# Side-chain swaps in a helical minibinder against single-stranded DNA-binding protein

The target was single-stranded DNA-binding protein, which coats and protects exposed DNA strands. The site lay across its β-strands and adjoining loops, where arginines and lysines surrounded exposed aromatic side chains. All structures and binding effects described here were computed, and none was measured.

Target sequence: MNSVQLMGNLARDPEIRFTKTGKAVARFTVACTRTYVPAGSQEQRELTDFIPCVAWGNLAESCGNNLAKGSRVFVEGRISVRSYETAEGQKRYVTEVVADFVGQTLGSDSRQFSAQPASPQQGPASSGSGFDGLGSDSDEEIPF

Starting binder sequence: SLEELMREEFLEGEADFYKEIMEIAKDEEQFERPIEMFRDSAFMYFMDYAKEEGLSPKLLKKAEKELDKLAEEHKKLFKEYMAAQ

The predicted pose of the binder on its target:
């Protein structure tokens, strides 16, 4: 099984491109911040991991249309590892998450949701019916 | 064109992204590690696109060299930025 889940904020606007056949590809980066307490300290510190993600097809178009720098997202997908050789013969590895599902969390900075603060679309009932992205894992959860 | 795509989309996009990471990173490790990962990712996607449009070995070598140079330049800039803090 190859499955990854992550939550964080977009480090920049998604980069959208189309293949020759018209299939969309979206590249984006999720900044995941965690806290820890170093040995011998009582003070919390933060570490940010920058996770490269890619989406394809309709999901890619949805990412391009709905997400921007700072958007808070949940991503479910799988790890992809590829390698190539440099001109000097050095081998390089590229690791990224291929997204199967991308959802926005409440209060995200989205160009399509920069509406008034009192919007009812931010309510728990809307969030409890599932995520906005495509994902098979959310089908079994039924809110009260 | 493929050369225009490399210049306008890949190099400029990576430079803008590196500047965004400078605003977040708190030390050299937090800056340099993702920069190297994203340099390699950018080149891999450029290769994928070049294969789809027809290969240009000379352009691929140029793209690799320019992406390496861009990453090294921004690592140097970050050291200077941190020293000024």
């Amino acid at each position: 099984m190859n499955s990854v889940q992550l939550m964080g904020n977009l480090a920049r606007d998604p980069e959208i491109r189309f293949t020759k056949t018209g299939k969309a590809v979206a590249r984006f980066t999720v900044a995941c911040t965690r806290t820890y307490v170093p040995a011998g300290s009582q003070e919390q510190r933060e570490l940010t991991d920058f996770i490269p993600c890619v989406a394809w097809g309709n999901l890619a178009e949805s990412c391009g249309n709905n997400l921007a720098k700072g958007s808070r997202v949940f991503v479910e997908g799988r790890i992809s590892v590829r390698s190539y050789e440099t001109a000097e013969g050095q081998k390089r590895y590229v690791t990224e998450v291929v997204a199967d599902f991308v959802g926005q969390t409440l209060g995200s900075d989205s160009r399509q949701f920069s509406a008034q603060p009192a919007s009812p679309q931010q309510g728990p009932a809307s969030s409890g019916s599932g995520f906005d992205g495509l994902g098979s894992d959310s089908d079994e959860e039924i809110p009260f | 064109s493929l050369e225009e795509l490399m210049r306008e989309e890949f190099l400029e996009g990576e430079a803008d992204f590196y500047k965004e990471i400078m605003e977040i990173a708190k030390d050299e490790e937090q800056f340099e590690r993702p920069i190297e990962m994203f340099r390699d990712s950018a080149f891999m996607y450029f290769m994928d696109y070049a294969k789809e449009e027809g290969l240009s070995p000379k352009l691929l070598k140029k793209a690799e060299k320019e992406l390496d140079k861009l990453a090294e330049e921004h690592k140097k800039l970050f050291k200077e930025y941190m020293a000024a803090q």

The 85-residue binder met the target with three helices. Helix 1 lay near target Arg12, Arg17 and Lys69, helix 2 reached target Phe50, Arg27 and Tyr84, and helix 3 approached target Thr86 and Arg92. Each round applied one or more swaps to the running best, initially the starting binder.

## 1. D40W

The D40W swap greatly weakened predicted affinity for the target. Binder Asp40, in helix 2, had formed a hydrogen bond to target Tyr84 and a salt bridge with target Arg92. With tryptophan there, the binder could not be placed reliably. A bulky, neutral ring was probably a poor substitute for a small carboxylate between these partners. The starting design was retained.

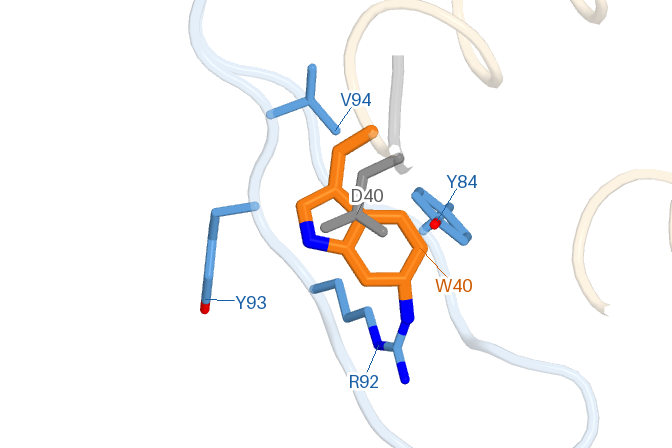
Binder swap D40W, with the old side chain in gray, the new one in orange, and target Tyr84, Arg92, Tyr93 and Val94 in blue. Dashes in these pictures mark polar contacts in a single prediction; the description keeps to bonds found in a majority of the models.

## 2. F10H

With F10H, the modelled hold of the binder on the target was essentially unchanged. Binder Phe10, in helix 1, had rested against target Arg17, whereas histidine hydrogen-bonded to target Glu15. Binder Tyr45 also exchanged its contacts with target Glu96 for target Glu15 and Arg17. Gains and losses apparently balanced, and the swap was not kept.

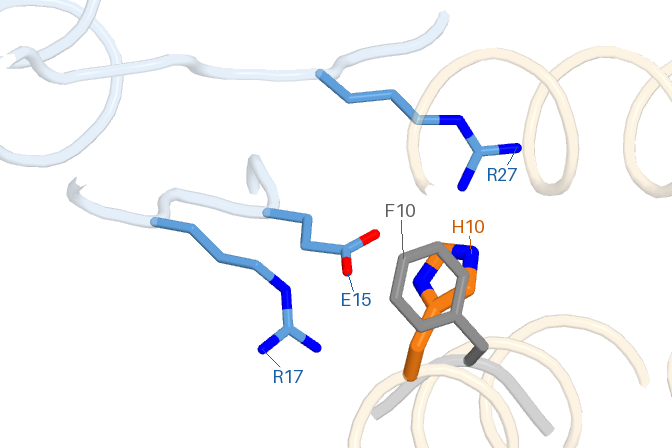
Binder swap F10H beside target Glu15, Arg17 and Arg27.

## 3. E20T

Introducing E20T into the binder raised its predicted affinity for the target. Binder Glu20, in helix 1, had lain against target Lys69 and formed a salt bridge with it. Threonine preserved the packing without the charge pair. The contacts did not explain the gain, although exposed salt bridges often contribute little because water competes for both partners. This variant became the running best.

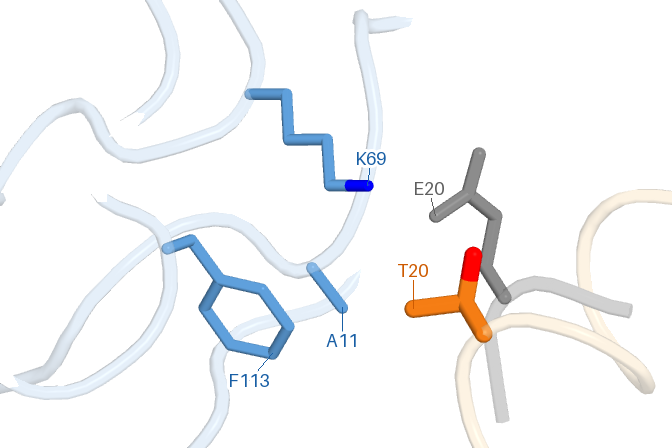
Binder swap E20T with target Ala11, Lys69 and Phe113.

## 4. D40Y/M44D/E52D/D68W

The combination D40Y/M44D/E52D/D68W sharply weakened computed affinity, and no dependable bound arrangement emerged. Binder Asp40 and Asp68 had both paired with target Arg92, binder Met44 had nestled among target Arg82, Tyr84 and Val94, and binder Glu52 had engaged target Thr19 and Lys20. Removing both aspartates and placing a charge in a packing position were plausible causes, but their effects could not be separated. The set was discarded.

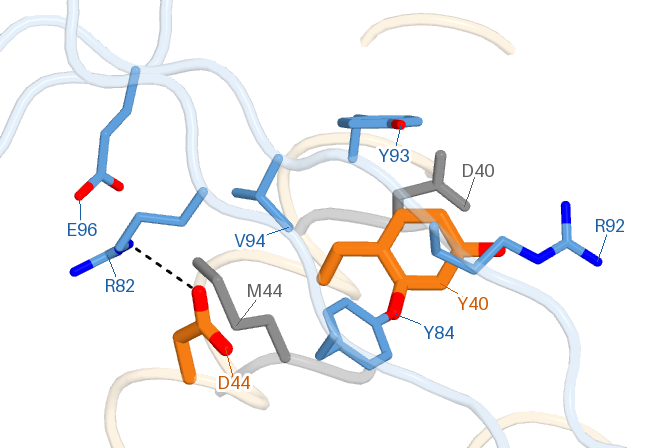
Binder swaps D40Y/M44D with target Arg82, Tyr84, Arg92, Tyr93, Val94 and Glu96.

## 5. E9R

With E9R, the binder's predicted hold stayed about the same. Binder Glu9, in helix 1, had paired with target Arg17 in the starting model but had no persistent partner in the running best. Arginine found none either, which probably explained why reversing the charge mattered so little. The swap was not carried forward.

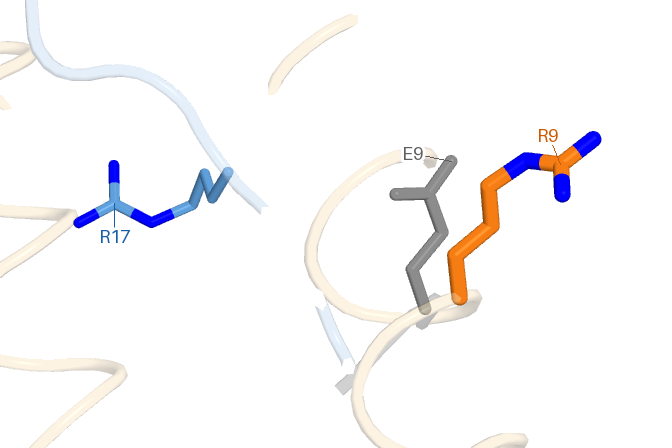
Binder swap E9R near target Arg17.

## 6. F10Y/F17H/Q30Y/E52T

Introducing F10Y/F17H/Q30Y/E52T lowered the binder's expected affinity. The new tyrosines at binder positions 10 and 30 maintained contact with target Arg17 and Leu47, respectively. Binder Phe17 had covered target Ala11, Arg12 and Thr29; histidine lost the alanine contact but added a hydrogen bond to the threonine. Binder Thr52 still touched target Lys20, but lacked the earlier backbone hydrogen bonds and the contact with target Thr19. Losses at either position could have contributed, and none of the swaps was kept.

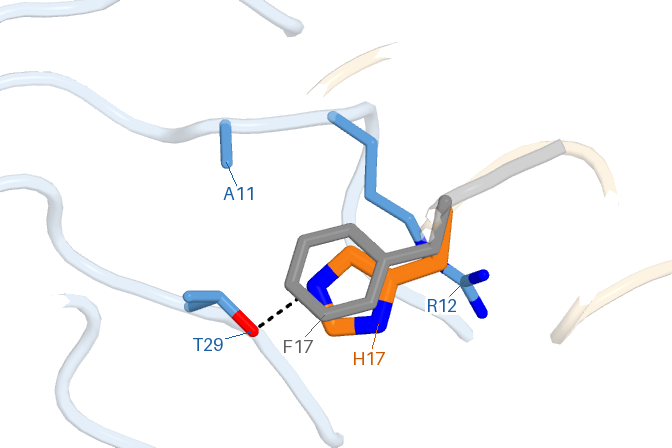
Binder swap F17H with target Ala11, Arg12 and Thr29.

## 7. E52V

The E52V swap weakened predicted affinity. Binder Glu52, late in helix 2, had contacted target Thr19 and Lys20, with backbone hydrogen bonds to the latter. Valine reached only target Thr19. The binder also shifted, losing distant contacts with target Leu47, Thr48 and Phe50. In this background, a nonpolar, β-branched residue may have seated the helix end less well, which need not mean that glutamate itself was required. The E20T design remained the running best.

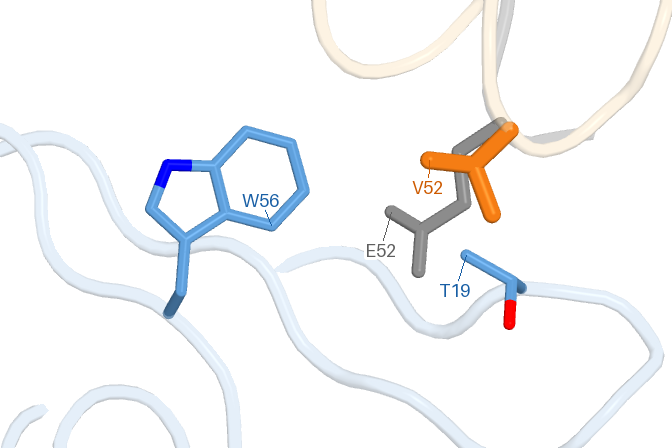
Binder swap E52V with target Thr19 and Trp56, the old binder superimposed on the new pose.

## 8. M47F/K65G

With M47F/K65G, the modelled hold on the target loosened. Binder Met47, in helix 2, had leaned on target Tyr84, and binder Lys65, in helix 3, had grazed target Glu88. Neither replacement made a lasting contact. The rigid phenyl ring may have fitted less readily than flexible methionine, or glycine may have destabilized its helix. Both swaps were dropped.

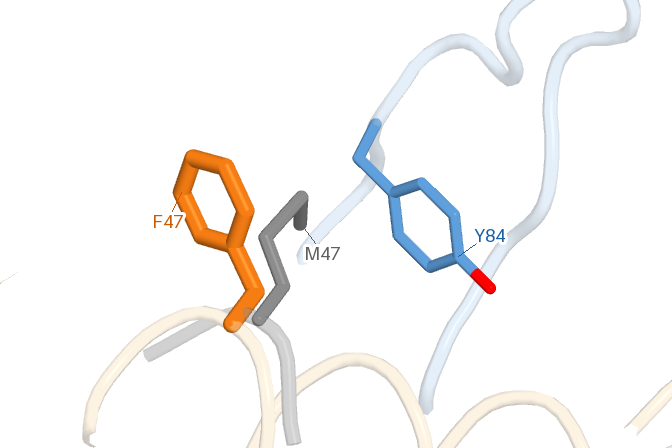
Binder swap M47F beside target Tyr84.

## 9. E14H/T20W/S41D/E52D

Introducing E14H/T20W/S41D/E52D greatly lowered predicted affinity and left the binder's placement uncertain. Previously, binder Glu14 had brushed target Arg12 and Arg27, binder Thr20 had touched target Lys69, and binder Ser41 and Glu52 had hydrogen-bonded to target Arg27 and Lys20, respectively. Crowding by tryptophan or burial of a charge at position 41 might have disrupted the fit, but no single swap could be blamed. The running best was unchanged.

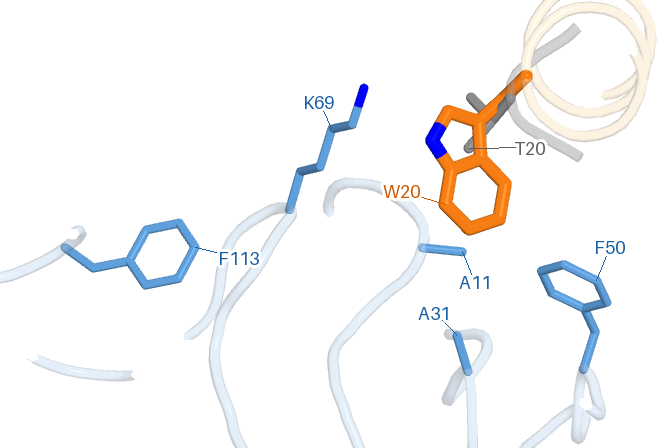
Binder swap T20W with target Ala11, Ala31, Phe50, Lys69 and Phe113.

## 10. F10Q

The F10Q swap weakened computed affinity. The ring of binder Phe10 had lain against target Arg17, whereas glutamine only skimmed target Glu15 and Arg27. Since histidine had been tolerated here, a flat ring seemed to suit this position better than a flexible amide. Phenylalanine was retained.

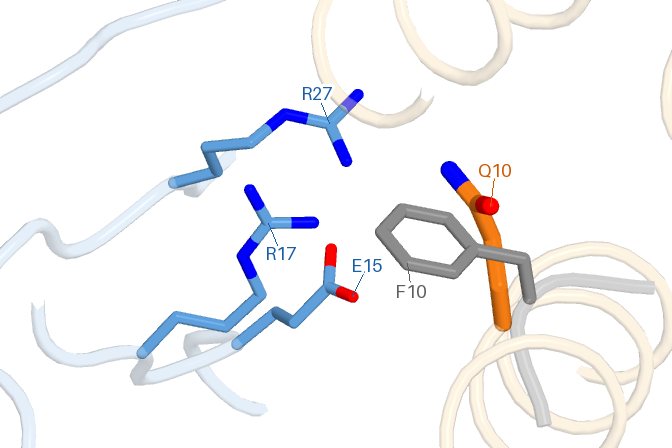
Binder swap F10Q with target Glu15, Arg17 and Arg27.

## 11. R39Q

With R39Q, the binder's predicted hold loosened. Binder Arg39, in helix 2, had sat close to the similarly charged target Arg92, and glutamine removed this apparent repulsion without finding a partner. Elsewhere, binder Met37 lost contact with target Pro52, and binder Ser41 and Glu64 lost hydrogen bonds to target Arg27 and Ala87, respectively. These indirect losses may have outweighed new contacts with target Ala11 and Arg17. The arginine stayed.

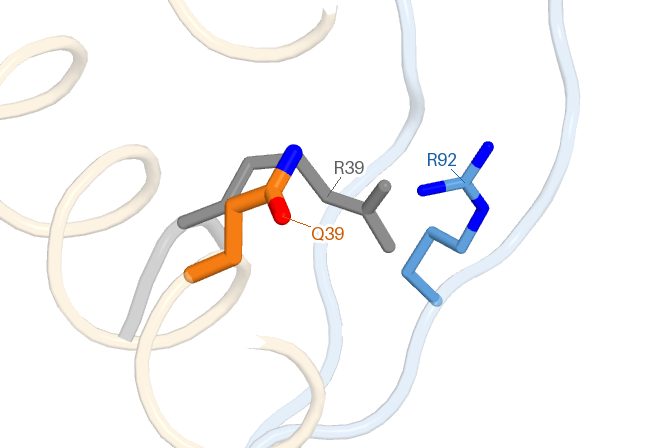
Binder swap R39Q near target Arg92.

## 12. I21E

Introducing I21E severely lowered modelled affinity. Binder Ile21, in helix 1, had pressed against target Phe50, but glutamate made no stable contact. The binder moved, and its Ile24, Gln30 and Pro34 lost contacts in the same region. An exposed phenyl ring offers a carboxylate little in return for shedding water, so this patch probably called for a nonpolar partner. The swap was rejected.

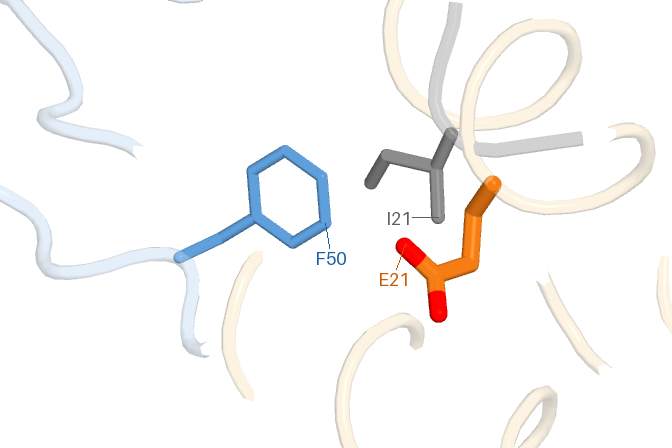
Binder swap I21E beside target Phe50.

## 13. I24T/A25M/Y45W/E52D

The combination I24T/A25M/Y45W/E52D greatly improved predicted affinity. Binder Tyr45, in helix 2, had contacted target Arg27, Val54 and Glu96; tryptophan instead spread across target Glu15, Arg17, Val25, Ala26 and Arg27. In the loop after helix 1, binder Met25 reached target Phe50, where alanine had made no regular contact. Binder Thr24 preserved packing against target Thr48 and Phe50, while binder Asp52 kept target Thr19 but released target Lys20.

The binder also settled differently, bringing its Tyr49 against target Arg17 while its Gln30 and Pro34 lost their packing. The broad indole among arginine side chains and the extra nonpolar cover on target Phe50 were both plausible contributors, although neither was tested alone. All four swaps entered the running best.

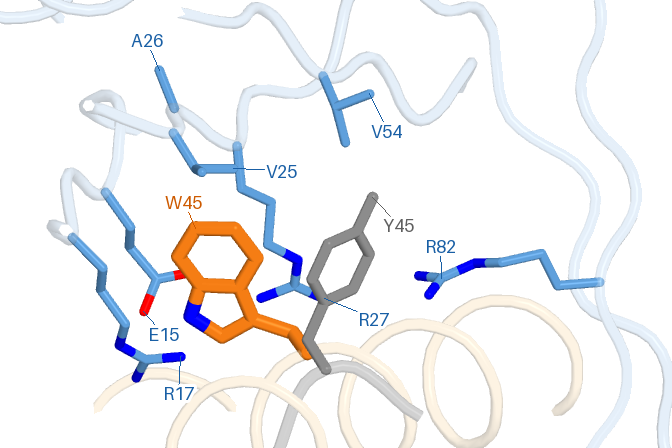
Binder swap Y45W with target Glu15, Arg17, Val25, Ala26, Arg27, Val54 and Arg82.

## 14. P34N/E64Q

With P34N/E64Q, the computed hold on the target tightened. Binder Asn34 lightly touched target Phe50, which proline had no longer reached. Binder Gln64, in helix 3, preserved glutamate's contact with target Thr86 and its hydrogen bond to the backbone of target Ala87. Binder Gln30 gained a hydrogen bond to the backbone of target Thr48, while binder Met47 left target Tyr84. Removing proline may have relaxed helix 2, and a neutral amide may have been more comfortable near target Glu88. The effects were not separated, and both swaps were carried forward.

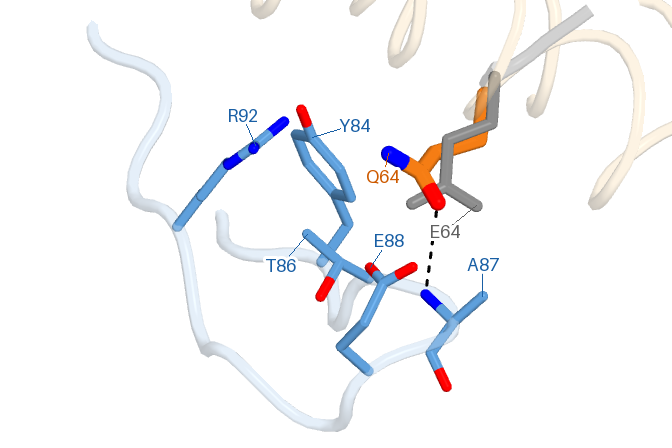
Binder swap E64Q with target Tyr84, Thr86, Ala87, Glu88 and Arg92.

## 15. M44L/E53K

The pair M44L/E53K left predicted affinity about as it was. Binder Leu44 retained methionine's contacts with target Arg82, Tyr84 and Val94, but not Ser83. Binder Lys53 hydrogen-bonded to the backbone of target Phe18, which glutamate had only grazed, while binder Asp52 lost a salt bridge it had acquired with target Arg17. Leucine appeared to be an adequate nonpolar substitute in this pairing, but neither swap was adopted.

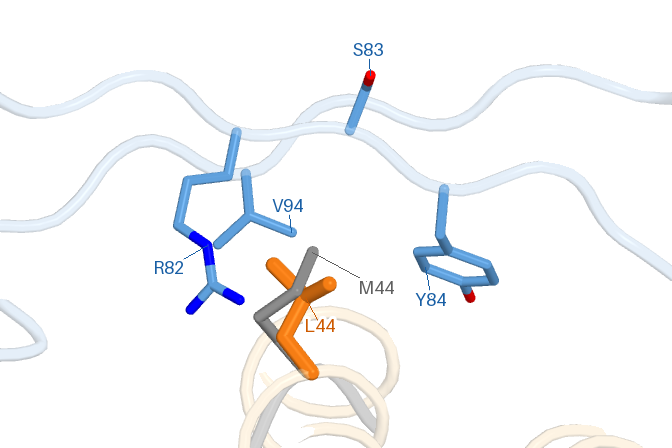
Binder swap M44L with target Arg82, Ser83, Tyr84 and Val94.

## 16. F17K/D40L

Introducing F17K/D40L drastically lowered expected affinity, and no credible bound model was obtained. Binder Phe17 had rested on target Ala11 and Arg12, so lysine would have brought a positive charge beside an arginine. Leucine could not reproduce the polar bonds from binder Asp40 to target Tyr84 and Arg92. The result was consistent with the earlier replacements of that aspartate, although either swap could have been responsible. Both were discarded.

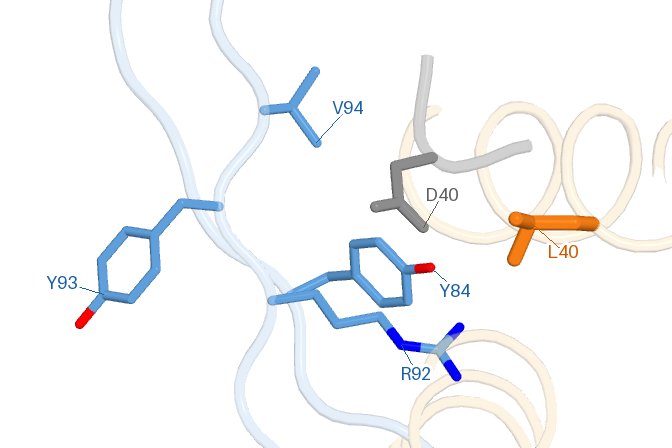
Binder swap D40L with target Tyr84, Arg92, Tyr93 and Val94, the variant superimposed on the earlier design's pose.

## The final design and the target's preferences

The best design overall came from round 14 and carried E20T/I24T/A25M/P34N/Y45W/E52D/E64Q. Its predicted binding was far better than that of the starting binder, and its interface was modelled with confidence.

Final binder sequence: SLEELMREEFLEGEADFYKTIMETMKDEEQFERNIEMFRDSAFMWFMDYAKDEGLSPKLLKKAQKELDKLAEEHKKLFKEYMAAQ

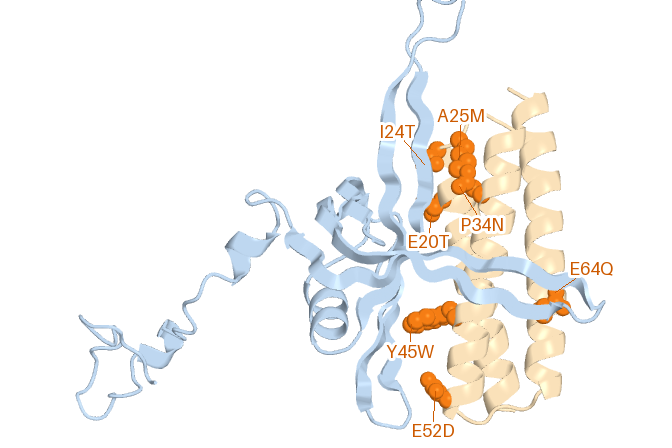
The whole final complex, with the target in pale blue, the binder in pale orange, and side chains that differ from the start as orange spheres.

The predictions favored nonpolar cover for the target's exposed rings: binder Ile21, Met25, Met37 and Phe38 around target Phe50, and binder Phe43 with methionine or leucine at position 44 against target Tyr84. They also favored aromatic residues near the target's arginines, including a ring at binder position 10, although the support for binder Phe17 and Trp45 came only from combined swaps.

Among polar positions, the clearest preference was for binder Asp40, which bridged target Tyr84 and Arg92; every variant lacking it fared far worse. The best model also paired binder Glu14, Asp48, Asp52 and Asp68 with target arginines, and used binder Gln30, Ser41 and Gln64 for hydrogen bonds. Threonine was preferred to glutamate at binder position 20.

The predictions argued against a negative charge at binder position 21, bulky neutral residues at 40, glutamine at 10 or 39, and valine at 52. Charge alone was an unreliable guide, since giving up a salt bridge helped and removing an apparent repulsion hurt. The favored binder combined well-placed acidic side chains with broad nonpolar packing across the target's strands.